The target is an FeS cluster biogenesis domain-containing protein from Eubacterium ventriosum.

Target sequence: MNIVEAKKLLDDAVKNERVVIFRLRNSSGKNLDVSFNGKITQVQVSENNITIYTTNEDDLVSFDYDYINGTNGKDYSKINFNTNDICLTVNIKH

Starting antibody Fv, with heavy and light chains each numbered sequentially: VH: DVQLQQSGAELVRPGASVKLSCKASGYIFKYDQMHWVKQTPVHGLEWIGAIFPYNGDTAYSQKFKGKATKTADKSSSTAYMELRSLTSEDSAVYYCTIMAPGYSGLEYWGQGTLVTVSS VL: DIVMTQSPKSMSMSVGERVTLSCKASENIGDYVSWYQQKPEQSPKLLIYGASTRHTGVPDRFTGSGSATDFTLTLSSVQAEDLADYYCGQFFKIPGTFGAGTKLELK

Backbone model:
């Protein structure tokens, strides 16, 4: 999965008003493991950054990543935005 | 139907500022994006930036950071763009336009505002 | 910045001809291309978005195609009212960018 495919999945979730689940964790999952959900309203791509806005007025997730992987499944899609130390996962329920 | 009504033509001197307006009427989705585009014969269409009227967040082309400032007034459904420190390079037609959330096209366009900077 | 390169710069044609306009992106943008028509002294109008989806009210003689970096706009049978400038643009990555345009003229 590359950034083009990731943006497409996220923009489709915006268009279809889907709720997504964010998970932010470090490599071990022991020092940092935060999860929350929300309906996303905008997706901005820039050089090595993804910024995702939610329905709460001032809420956003902005993440600088090194590489992307993930899966596009029937029941849900998973997008991992990775660094060496930290991963942002976005789960999209279909 | 969405209609975008832009302010009238401006004739200004170098070094001045101008504030352009774009009033939206008709049905606008809560999370629509307001975009600004510059057009000149030399450079064609150039994207200036966008504003989210709902929360006031903005994005700018690096070329226009410091030149352009975008604001919005939810109560009047009006977006504004101020251009500062005007030069002859700022002489152009300026459009406001709307992109729907999750889409990739500029769907509705204002009629354009001609700005002429005369020395 | 993503550079959008349009060709040809201008094209002369007769009514009824098939016309193909080219737009190339400097990097992979998937299907994140949109096409605009601008008639003299008018605002641009959206024709195609998502590379191939016609905007409401756009005649079916306009067809968009392509993906990744190479995109085309085809007019299957050009009409007199199709005399205009045509632009491609991308809003995949900030900053959004446009091609320089193609001018469509009558012979």
């Amino acid at each position: 999965m590359n950034i083009v495919e990731a943006k497409k999945l996220l923009d489709d979730a915006v268009k279809n008003e889907r709720v997504v689940i964010f998970r932010l964790r470090n490599s071990s999952g022991k020092n940092l493991d935060v999860s929350f959900n929300g309906k996303i309203t905008q997706v901005q791509v820039s050089e090595n950054n993804i910024t995702i806005y939610t329905t709460n007025e001032d809420d956003l997730v902005s993440f600088d990543y090194d590489y992307i992987n993930g899966t596009n499944g029937k029941d849900y899609s998973k997008i991992n935005f990775n660094t060496n130390d930290i991963c942002l996962t976005v789960n999209i329920k279909h | 139907d969405v209609q975008l009504q832009q302010s009238g033509a401006e004739l200004v001197r170098p070094g001045a500022s101008v504030k352009l307006s774009c009033k939206a009427s008709g049905y606008i989705f809560k999370y629509d994006q307001m975009h600004w585009v510059k057009q000149t014969p030399v450079h064609g269409l150039e994207w200036i930036g966008a504003i989210f009227p709902y929360n006031g967040d903005t994005a700018y082309s690096q070329k226009f950071k410091g030149k352009a400032t975008k604001t919005a007034d939810k109560s009047s459904s009006t977006a504004y763009m101020e251009l500062r420190s005007l030069t002859s390079e700022d002489s152009a037609v300026y459009y406001c336009t709307i992109m729907a959330p999750g889409y990739s096209g500029l769907e509705y366009w204002g009629q354009g505002t001609l700005v002429t900077v005369s020395s | 910045d993503i550079v959008m390169t349009q060709s040809p710069k201008s094209m002369s044609m007769s009514v009824g001809e098939r016309v193909t306009l080219s737009c190339k992106a400097s990097e992979n943008i998937g299907d994140y291309v949109s096409w605009y028509q601008q008639k003299p002294e008018q605002s641009p109008k959206l024709l195609i978005y998502g590379a191939s989806t016609r905007h409401t009210g756009v005649p079916d003689r306009f067809t968009g195609s392509g993906s990744a970096t190479d995109f085309t706009l085809t007019l299957s049978s050009v009409q007199a009212e199709d005399l205009a400038d045509y632009y491609c643009g991308q809003f995949f990555k900030i900053p959004g960018t446009f091609g320089a345009g193609t001018k469509l003229e009558l012979k």

All structures and binding outcomes here are computer predictions, not measurements.

Round 1. Does mutating heavy glutamine 33 to glutamate raise, lower or preserve binding?

Prediction: Lowers it sharply. Gln33, in CDR-H1, rests against Gln42 on a target strand, and the variant cannot be docked reliably. Glutamate has a similar shape, so its charge or lost hydrogen-bond donor may be responsible. The starting design remains the parent, the best so far.

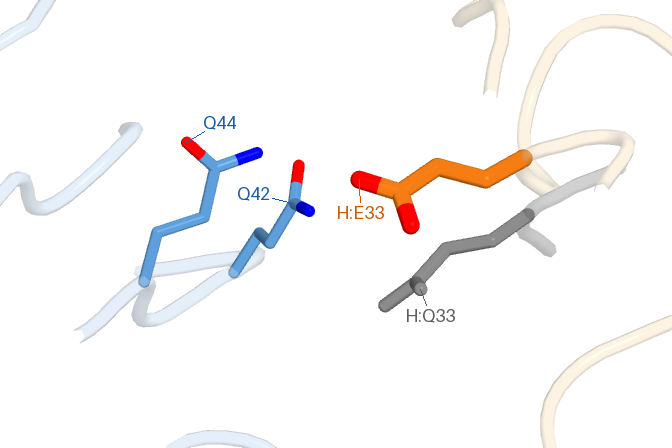
Heavy glutamine 33 to glutamate, overlaid on the parent's pose near target Gln42 and Gln44, with the old side chain gray, the new one orange and target residues blue. Dashes in these pictures mark polar contacts in a single prediction; the text counts only contacts that most of the models share.

Round 2. Is heavy glycine 102 to leucine a gain, a loss or neutral?

Prediction: A loss. Gly102, in CDR-H3, only grazes the target helix. Leucine leans on target Val14 and Lys15, and light Asn28 reaches Val4, but light Tyr32 loses its hydrogen bonds to the backbone of Lys7 and Lys8. The added bulk may shift the antibody's seating.

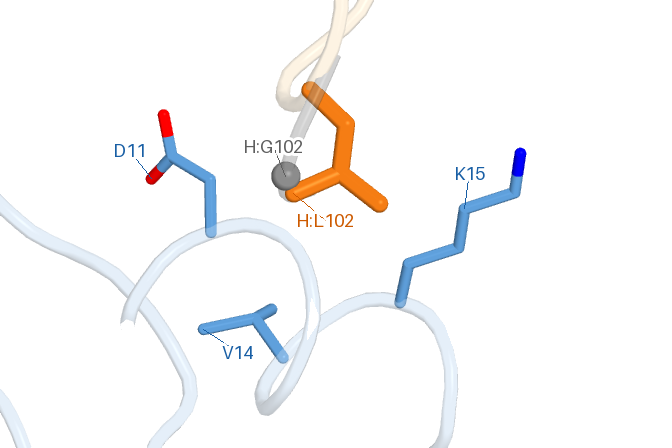
Heavy glycine 102 to leucine, with target Asp11, Val14 and Lys15.

Round 3. Would heavy tyrosine 31 to lysine, heavy tyrosine 54 to aspartate, light isoleucine 29 to phenylalanine and light phenylalanine 92 to methionine together make a stronger or weaker binder?

Prediction: Much weaker. No credible complex emerges. Heavy Tyr31 normally lies on target Thr41 and Thr55, heavy Tyr54 on Glu57, and light Phe92 on Ile3, Val4 and Lys7, while light Ile29 just brushes Val4. Losing so much aromatic surface could explain it, but no single mutation can be blamed.

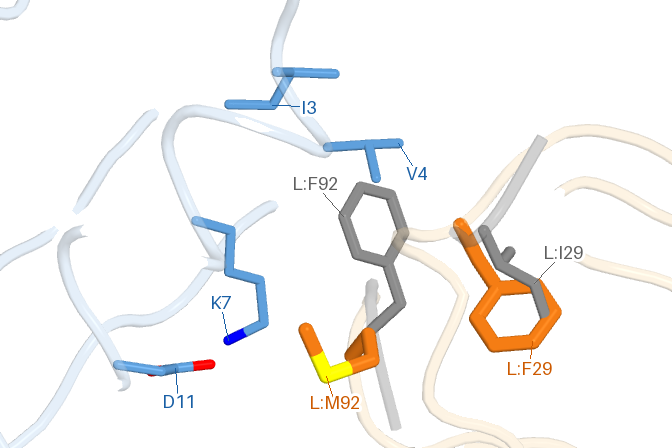
Light phenylalanine 92 to methionine and isoleucine 29 to phenylalanine, overlaid on the parent's pose near target Ile3, Val4 and Lys7.

Round 4. What does heavy tyrosine 54 to phenylalanine do to target engagement?

Prediction: Probably no change. This CDR-H2 ring already meets target Glu57, and without its hydroxyl it also covers Thr55 and Asn56 in the same loop. The broader contact brings no clear benefit, and the parent stays.

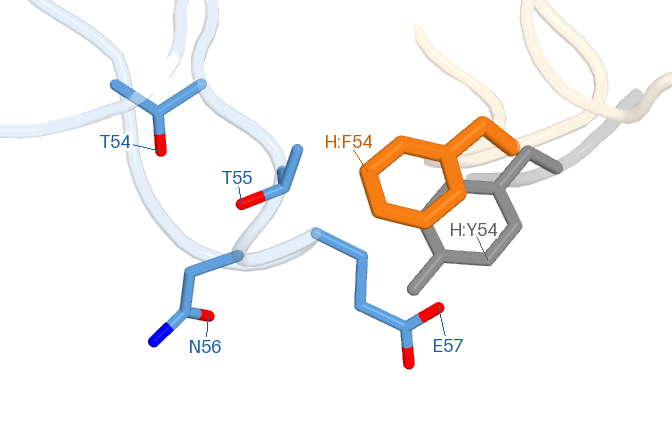
Heavy tyrosine 54 to phenylalanine, with target Thr55, Asn56 and Glu57.

Round 5. Is heavy phenylalanine 52 to leucine harmful or helpful to the complex?

Prediction: Very harmful. Phe52, in CDR-H2, presses against target Gln42, and with leucine the model finds no dependable binding mode. Hydrophobicity alone seems insufficient; a flat ring may suit the glutamine's planar amide better.

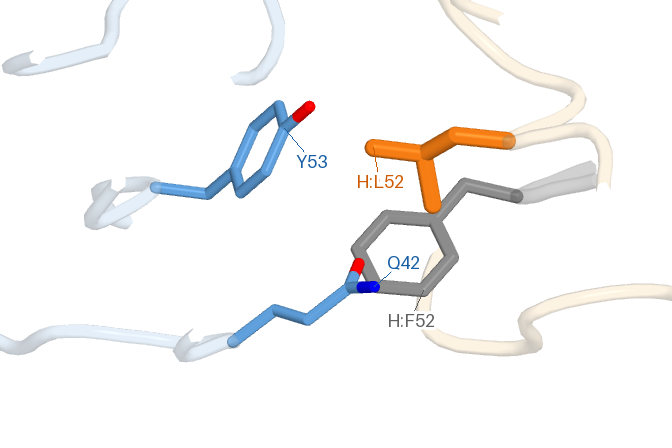
Heavy phenylalanine 52 to leucine, with target Gln42 and Tyr53.

Round 6. Does heavy aspartate 57 to histidine raise, lower or preserve binding?

Prediction: Raises it. Histidine keeps this CDR-H2 position's contact with target Tyr53 and adds Leu60, while heavy Tyr54 gains a hydrogen bond to the Thr55 backbone. A mostly neutral ring plausibly suits these hydrophobic neighbours better than a carboxylate. This variant becomes the parent.

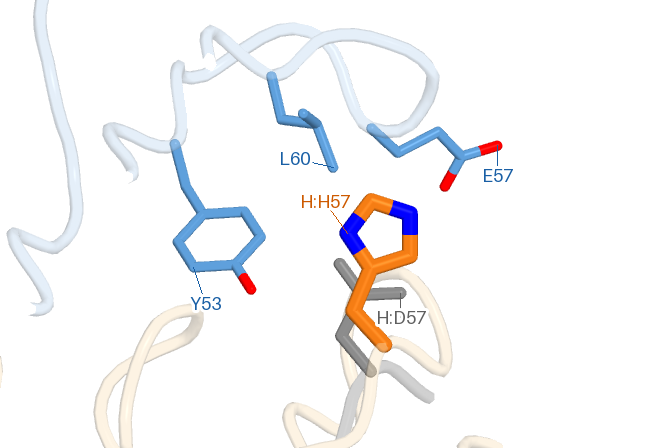
Heavy aspartate 57 to histidine, with target Tyr53, Glu57 and Leu60.

Round 7. Is the combination of heavy tyrosine 54 to glutamate, heavy proline 101 to tyrosine, light tyrosine 32 to methionine and light phenylalanine 92 to methionine a gain, a loss or neutral?

Prediction: A large loss. The variant has no trustworthy placement. Methionine cannot reproduce light Tyr32's hydrogen bond to target Asp11, and light Phe92's ring also leaves the helix. Heavy Glu54 could repel target Glu57, while replacing the marginally contacting heavy Pro101 could reshape CDR-H3. Any of these might contribute.

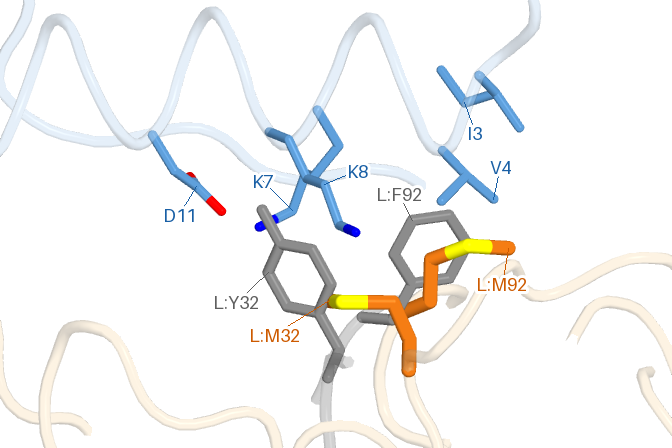
Light tyrosine 32 and phenylalanine 92, each to methionine, with target Ile3, Val4, Lys7, Lys8 and Asp11.

Round 8. Would heavy tyrosine 54 to aspartate, with light isoleucine 29 to phenylalanine, phenylalanine 91 to glutamine and phenylalanine 92 to leucine, make a stronger or weaker binder?

Prediction: Much weaker. The docking is unreliable. Light Ile29 and Phe91 only skim the helix, but light Phe92 sits against it, and heavy Asp54 would bring negative charge toward target Glu57. Their effects cannot be separated.

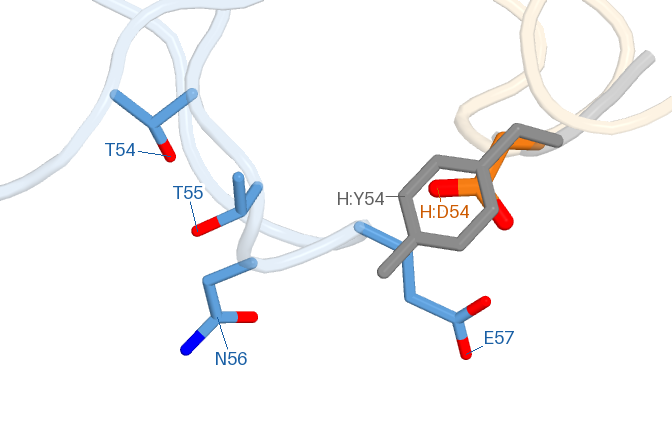
Heavy tyrosine 54 to aspartate, overlaid on the parent's pose near target Thr55, Asn56 and Glu57.

Round 9. What happens to engagement with heavy tyrosine 31 to threonine, heavy phenylalanine 52 to glutamine, light aspartate 31 to glutamate and light lysine 93 to glutamine?

Prediction: Probably weaker engagement. The heavy replacements only graze the strands their rings covered, and light Glu31 drops the salt bridge to target Lys8. Heavy Tyr54's bond to Thr55 and heavy His57's contact with Leu60 also go. Light Gln93 keeps its hold on Val45 and Ser46, but the interface thins overall.

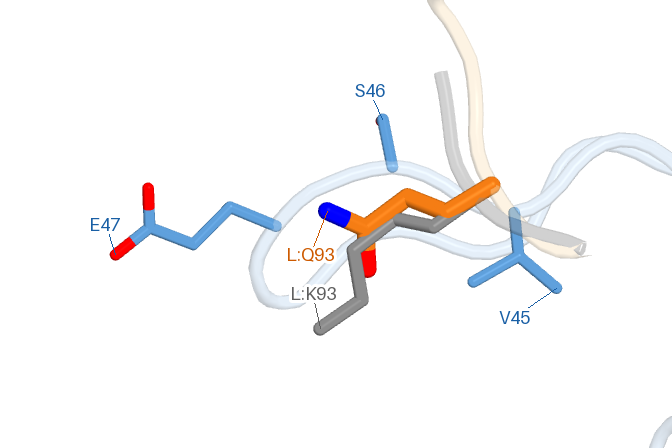
Light lysine 93 to glutamine, with target Val45, Ser46 and Glu47.

Round 10. Is heavy phenylalanine 52 to tryptophan harmful or helpful?

Prediction: Neither; roughly neutral. Tryptophan stays against target Gln42 and hydrogen-bonds to it, but gives up Tyr53, and heavy Gln33 loses its packing against Gln42. The changes appear to cancel, so the parent keeps phenylalanine.

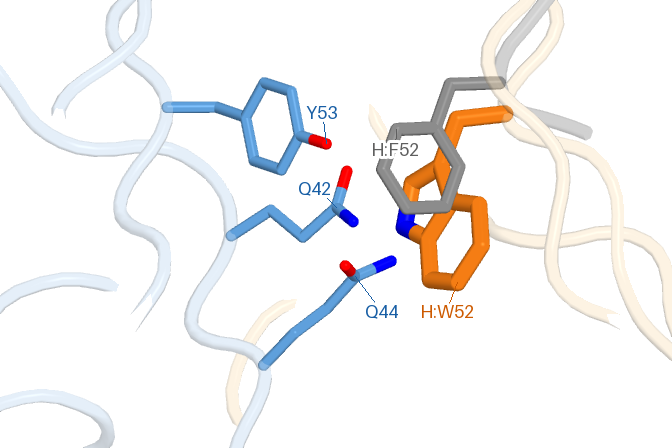
Heavy phenylalanine 52 to tryptophan, with target Gln42, Gln44 and Tyr53.

Round 11. Does heavy phenylalanine 52 to aspartate raise, lower or preserve binding?

Prediction: Lowers it greatly. No convincing complex forms. A short, charged side chain is unlikely to span target Gln42 and Tyr53 as the ring does, reinforcing the apparent need for an aromatic here.

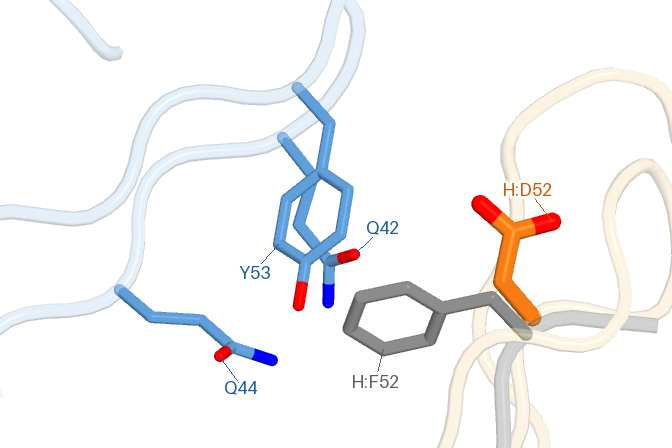
Heavy phenylalanine 52 to aspartate, with target Gln42, Gln44 and Tyr53.

Round 12. Is heavy tyrosine 54 to glutamine a gain, a loss or neutral?

Prediction: Neutral. Glutamine retains the hydrogen bond to the target's Thr55 backbone and still lies against Glu57, though it loses the bond to that residue's backbone. A ring seems optional here. The parent is unchanged.

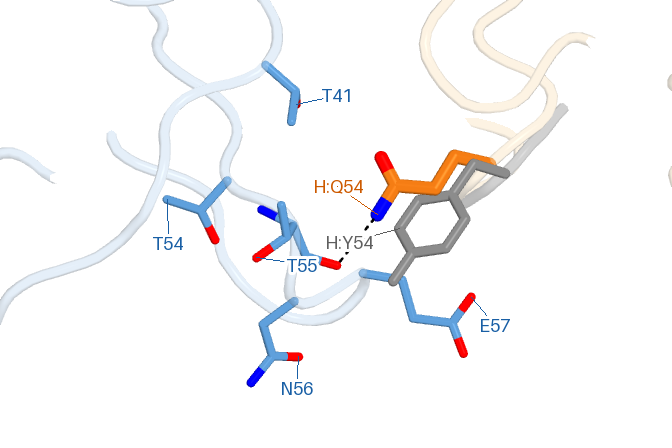
Heavy tyrosine 54 to glutamine, with target Thr55, Asn56 and Glu57.

Round 13. Would heavy glutamine 33 to asparagine make a stronger or weaker binder?

Prediction: Much weaker. The parent's Gln33 hydrogen-bonds to target Gln42, whereas the variant cannot be placed with any certainty. Asparagine keeps the amide but is a carbon shorter. Alongside the glutamate result, this suggests that both reach and a neutral amide matter.

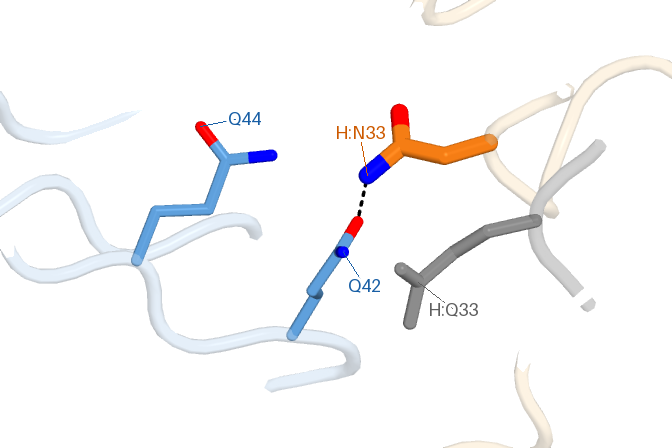
Heavy glutamine 33 to asparagine, with target Gln42 and Gln44.

Round 14. How does engagement respond to heavy phenylalanine 52 to tyrosine, tyrosine 54 to leucine and proline 101 to phenylalanine, plus light glycine 30 to serine?

Prediction: Probably far weaker engagement. No reliable arrangement appears. Leucine's side chain cannot make heavy Tyr54's hydrogen bonds, and heavy Tyr52 adds a hydroxyl near target Gln42. Heavy Pro101 and light Gly30 hardly meet the target but may shape their loops. The cause remains unresolved.

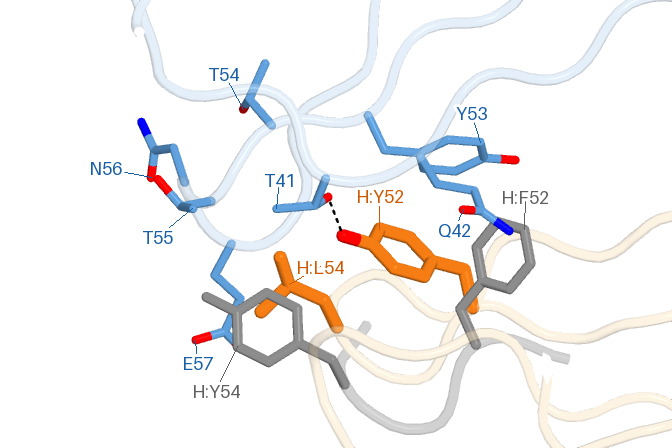
Heavy tyrosine 54 to leucine and phenylalanine 52 to tyrosine, with target Gln42, Tyr53, Thr55 and Glu57.

Round 15. Are heavy tyrosine 31 to glutamate, asparagine 55 to glycine and tyrosine 103 to arginine, together with light tyrosine 32 to tryptophan, harmful or helpful?

Prediction: Very harmful. The model cannot settle on a complex. Heavy Tyr31's contacts with the target threonines and heavy Asn55's with Glu57 are at stake. Heavy Arg103 could repel target Lys15, and light Trp32 lacks a hydroxyl for Asp11. None is tested alone.

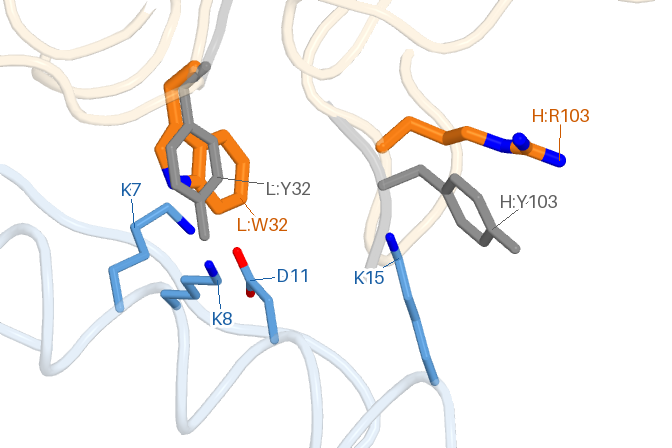
Light tyrosine 32 to tryptophan and heavy tyrosine 103 to arginine, with target Lys7, Lys8, Asp11 and Lys15.

Round 16. With heavy His57 in the parent, does heavy tyrosine 54 to phenylalanine raise, lower or preserve binding?

Prediction: Raises it. The ring gives up its hydrogen bonds to the target backbone but spreads across Thr55, Asn56 and Glu57, and heavy Phe52 reaches Thr41. The same mutation was neutral in round 4, so the benefit may depend on His57. This becomes the parent.

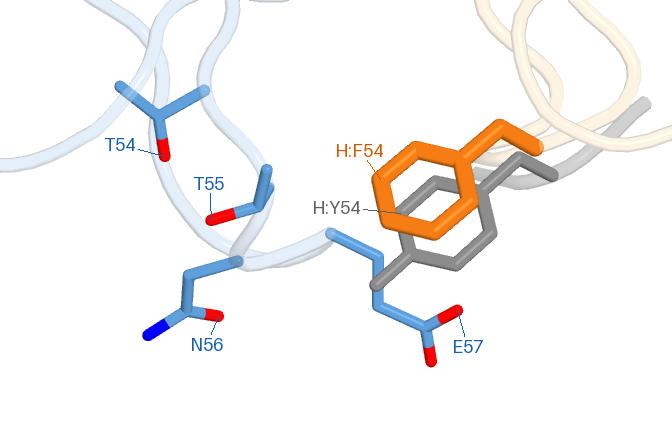
Heavy tyrosine 54 to phenylalanine, with target Thr55, Asn56 and Glu57.

Round 17. Is light isoleucine 94 to tyrosine a gain, a loss or neutral?

Prediction: A loss. In CDR-L3, either residue lies against target Gln44 and forms a backbone-to-backbone hydrogen bond with Val45. Heavy Phe52 slips off Thr41, but the contacts otherwise do little to explain the drop.

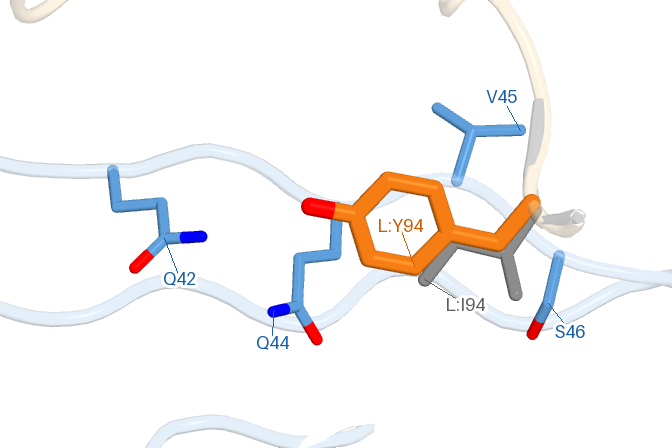
Light isoleucine 94 to tyrosine, with target Gln44, Val45 and Ser46.

Round 18. Would heavy methionine 99 to glutamine, alanine 100 to tyrosine and glycine 105 to asparagine, with light isoleucine 94 to tyrosine, make a stronger or weaker binder?

Prediction: Stronger. Positions 99, 100 and 105 in CDR-H3 had no lasting target contact. Now heavy Gln99 hydrogen-bonds to target Gln42 and Tyr100 brushes it, while Asn105 stays clear. Heavy Tyr31 gains a backbone hydrogen bond with Gln42, and heavy Ser104 bonds to Lys7, although heavy Phe52 leaves Thr41 and heavy His57 loses a hydrogen bond to Tyr53.

Light Tyr94 keeps isoleucine's contacts. Since it was unfavorable alone, the CDR-H3 changes probably supply the gain, though none can be singled out. All four mutations are kept.

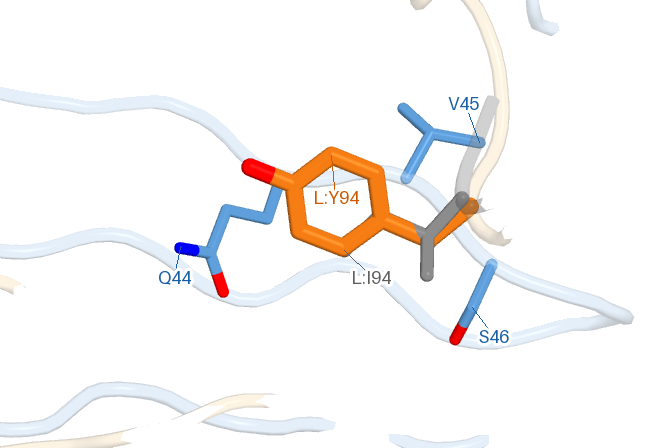
Light isoleucine 94 to tyrosine, with target Gln44, Val45 and Ser46.

The best design carries heavy Phe54, His57, Gln99, Tyr100 and Asn105 and light Tyr94. It has a confidently modelled interface and is predicted to bind far better than the start.

Final sequence: VH: DVQLQQSGAELVRPGASVKLSCKASGYIFKYDQMHWVKQTPVHGLEWIGAIFPFNGHTAYSQKFKGKATKTADKSSSTAYMELRSLTSEDSAVYYCTIQYPGYSNLEYWGQGTLVTVSS VL: DIVMTQSPKSMSMSVGERVTLSCKASENIGDYVSWYQQKPEQSPKLLIYGASTRHTGVPDRFTGSGSATDFTLTLSSVQAEDLADYYCGQFFKYPGTFGAGTKLELK

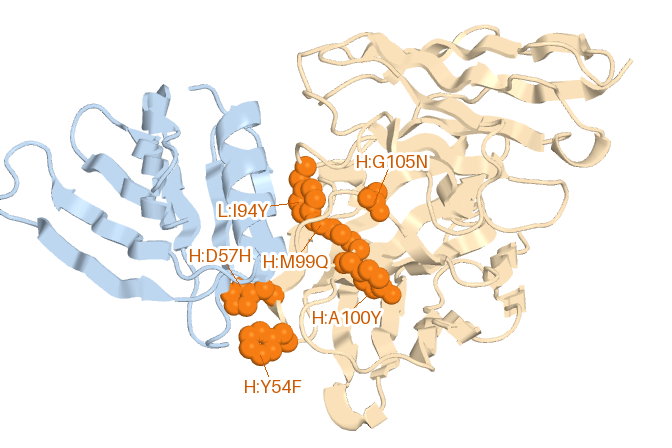
The final complex, with the target pale blue, the binder pale orange and side chains that differ from the start as orange spheres.

The predictions favor a binder that surrounds target Gln42, with glutamine at heavy 33, phenylalanine or tryptophan at heavy 52, and the remodelled CDR-H3 containing Gln99. Nearby, they favor histidine at heavy 57 against Tyr53 and Leu60, and phenylalanine at heavy 54 along the Thr55 to Glu57 loop. Heavy Tyr31 covers Thr41 and Thr55, and heavy Lys74 forms a salt bridge with Glu57.

On the target helix, the favored designs retain light Phe92 against Ile3 and Val4, light Tyr32 bonded to Asp11, light Asp31 paired with Lys8 and heavy Tyr103 against Lys15, although none of these is tested alone. Light 94 holds the strand at Val45 through its backbone.

The predictions argue against shortening or charging heavy 33, removing the ring at heavy 52, putting leucine at heavy 102, and introducing light Tyr94 by itself. Acidic residues at heavy 54 and the replacement of several contacting aromatics at once also look unfavorable, though that evidence comes only from combined mutations.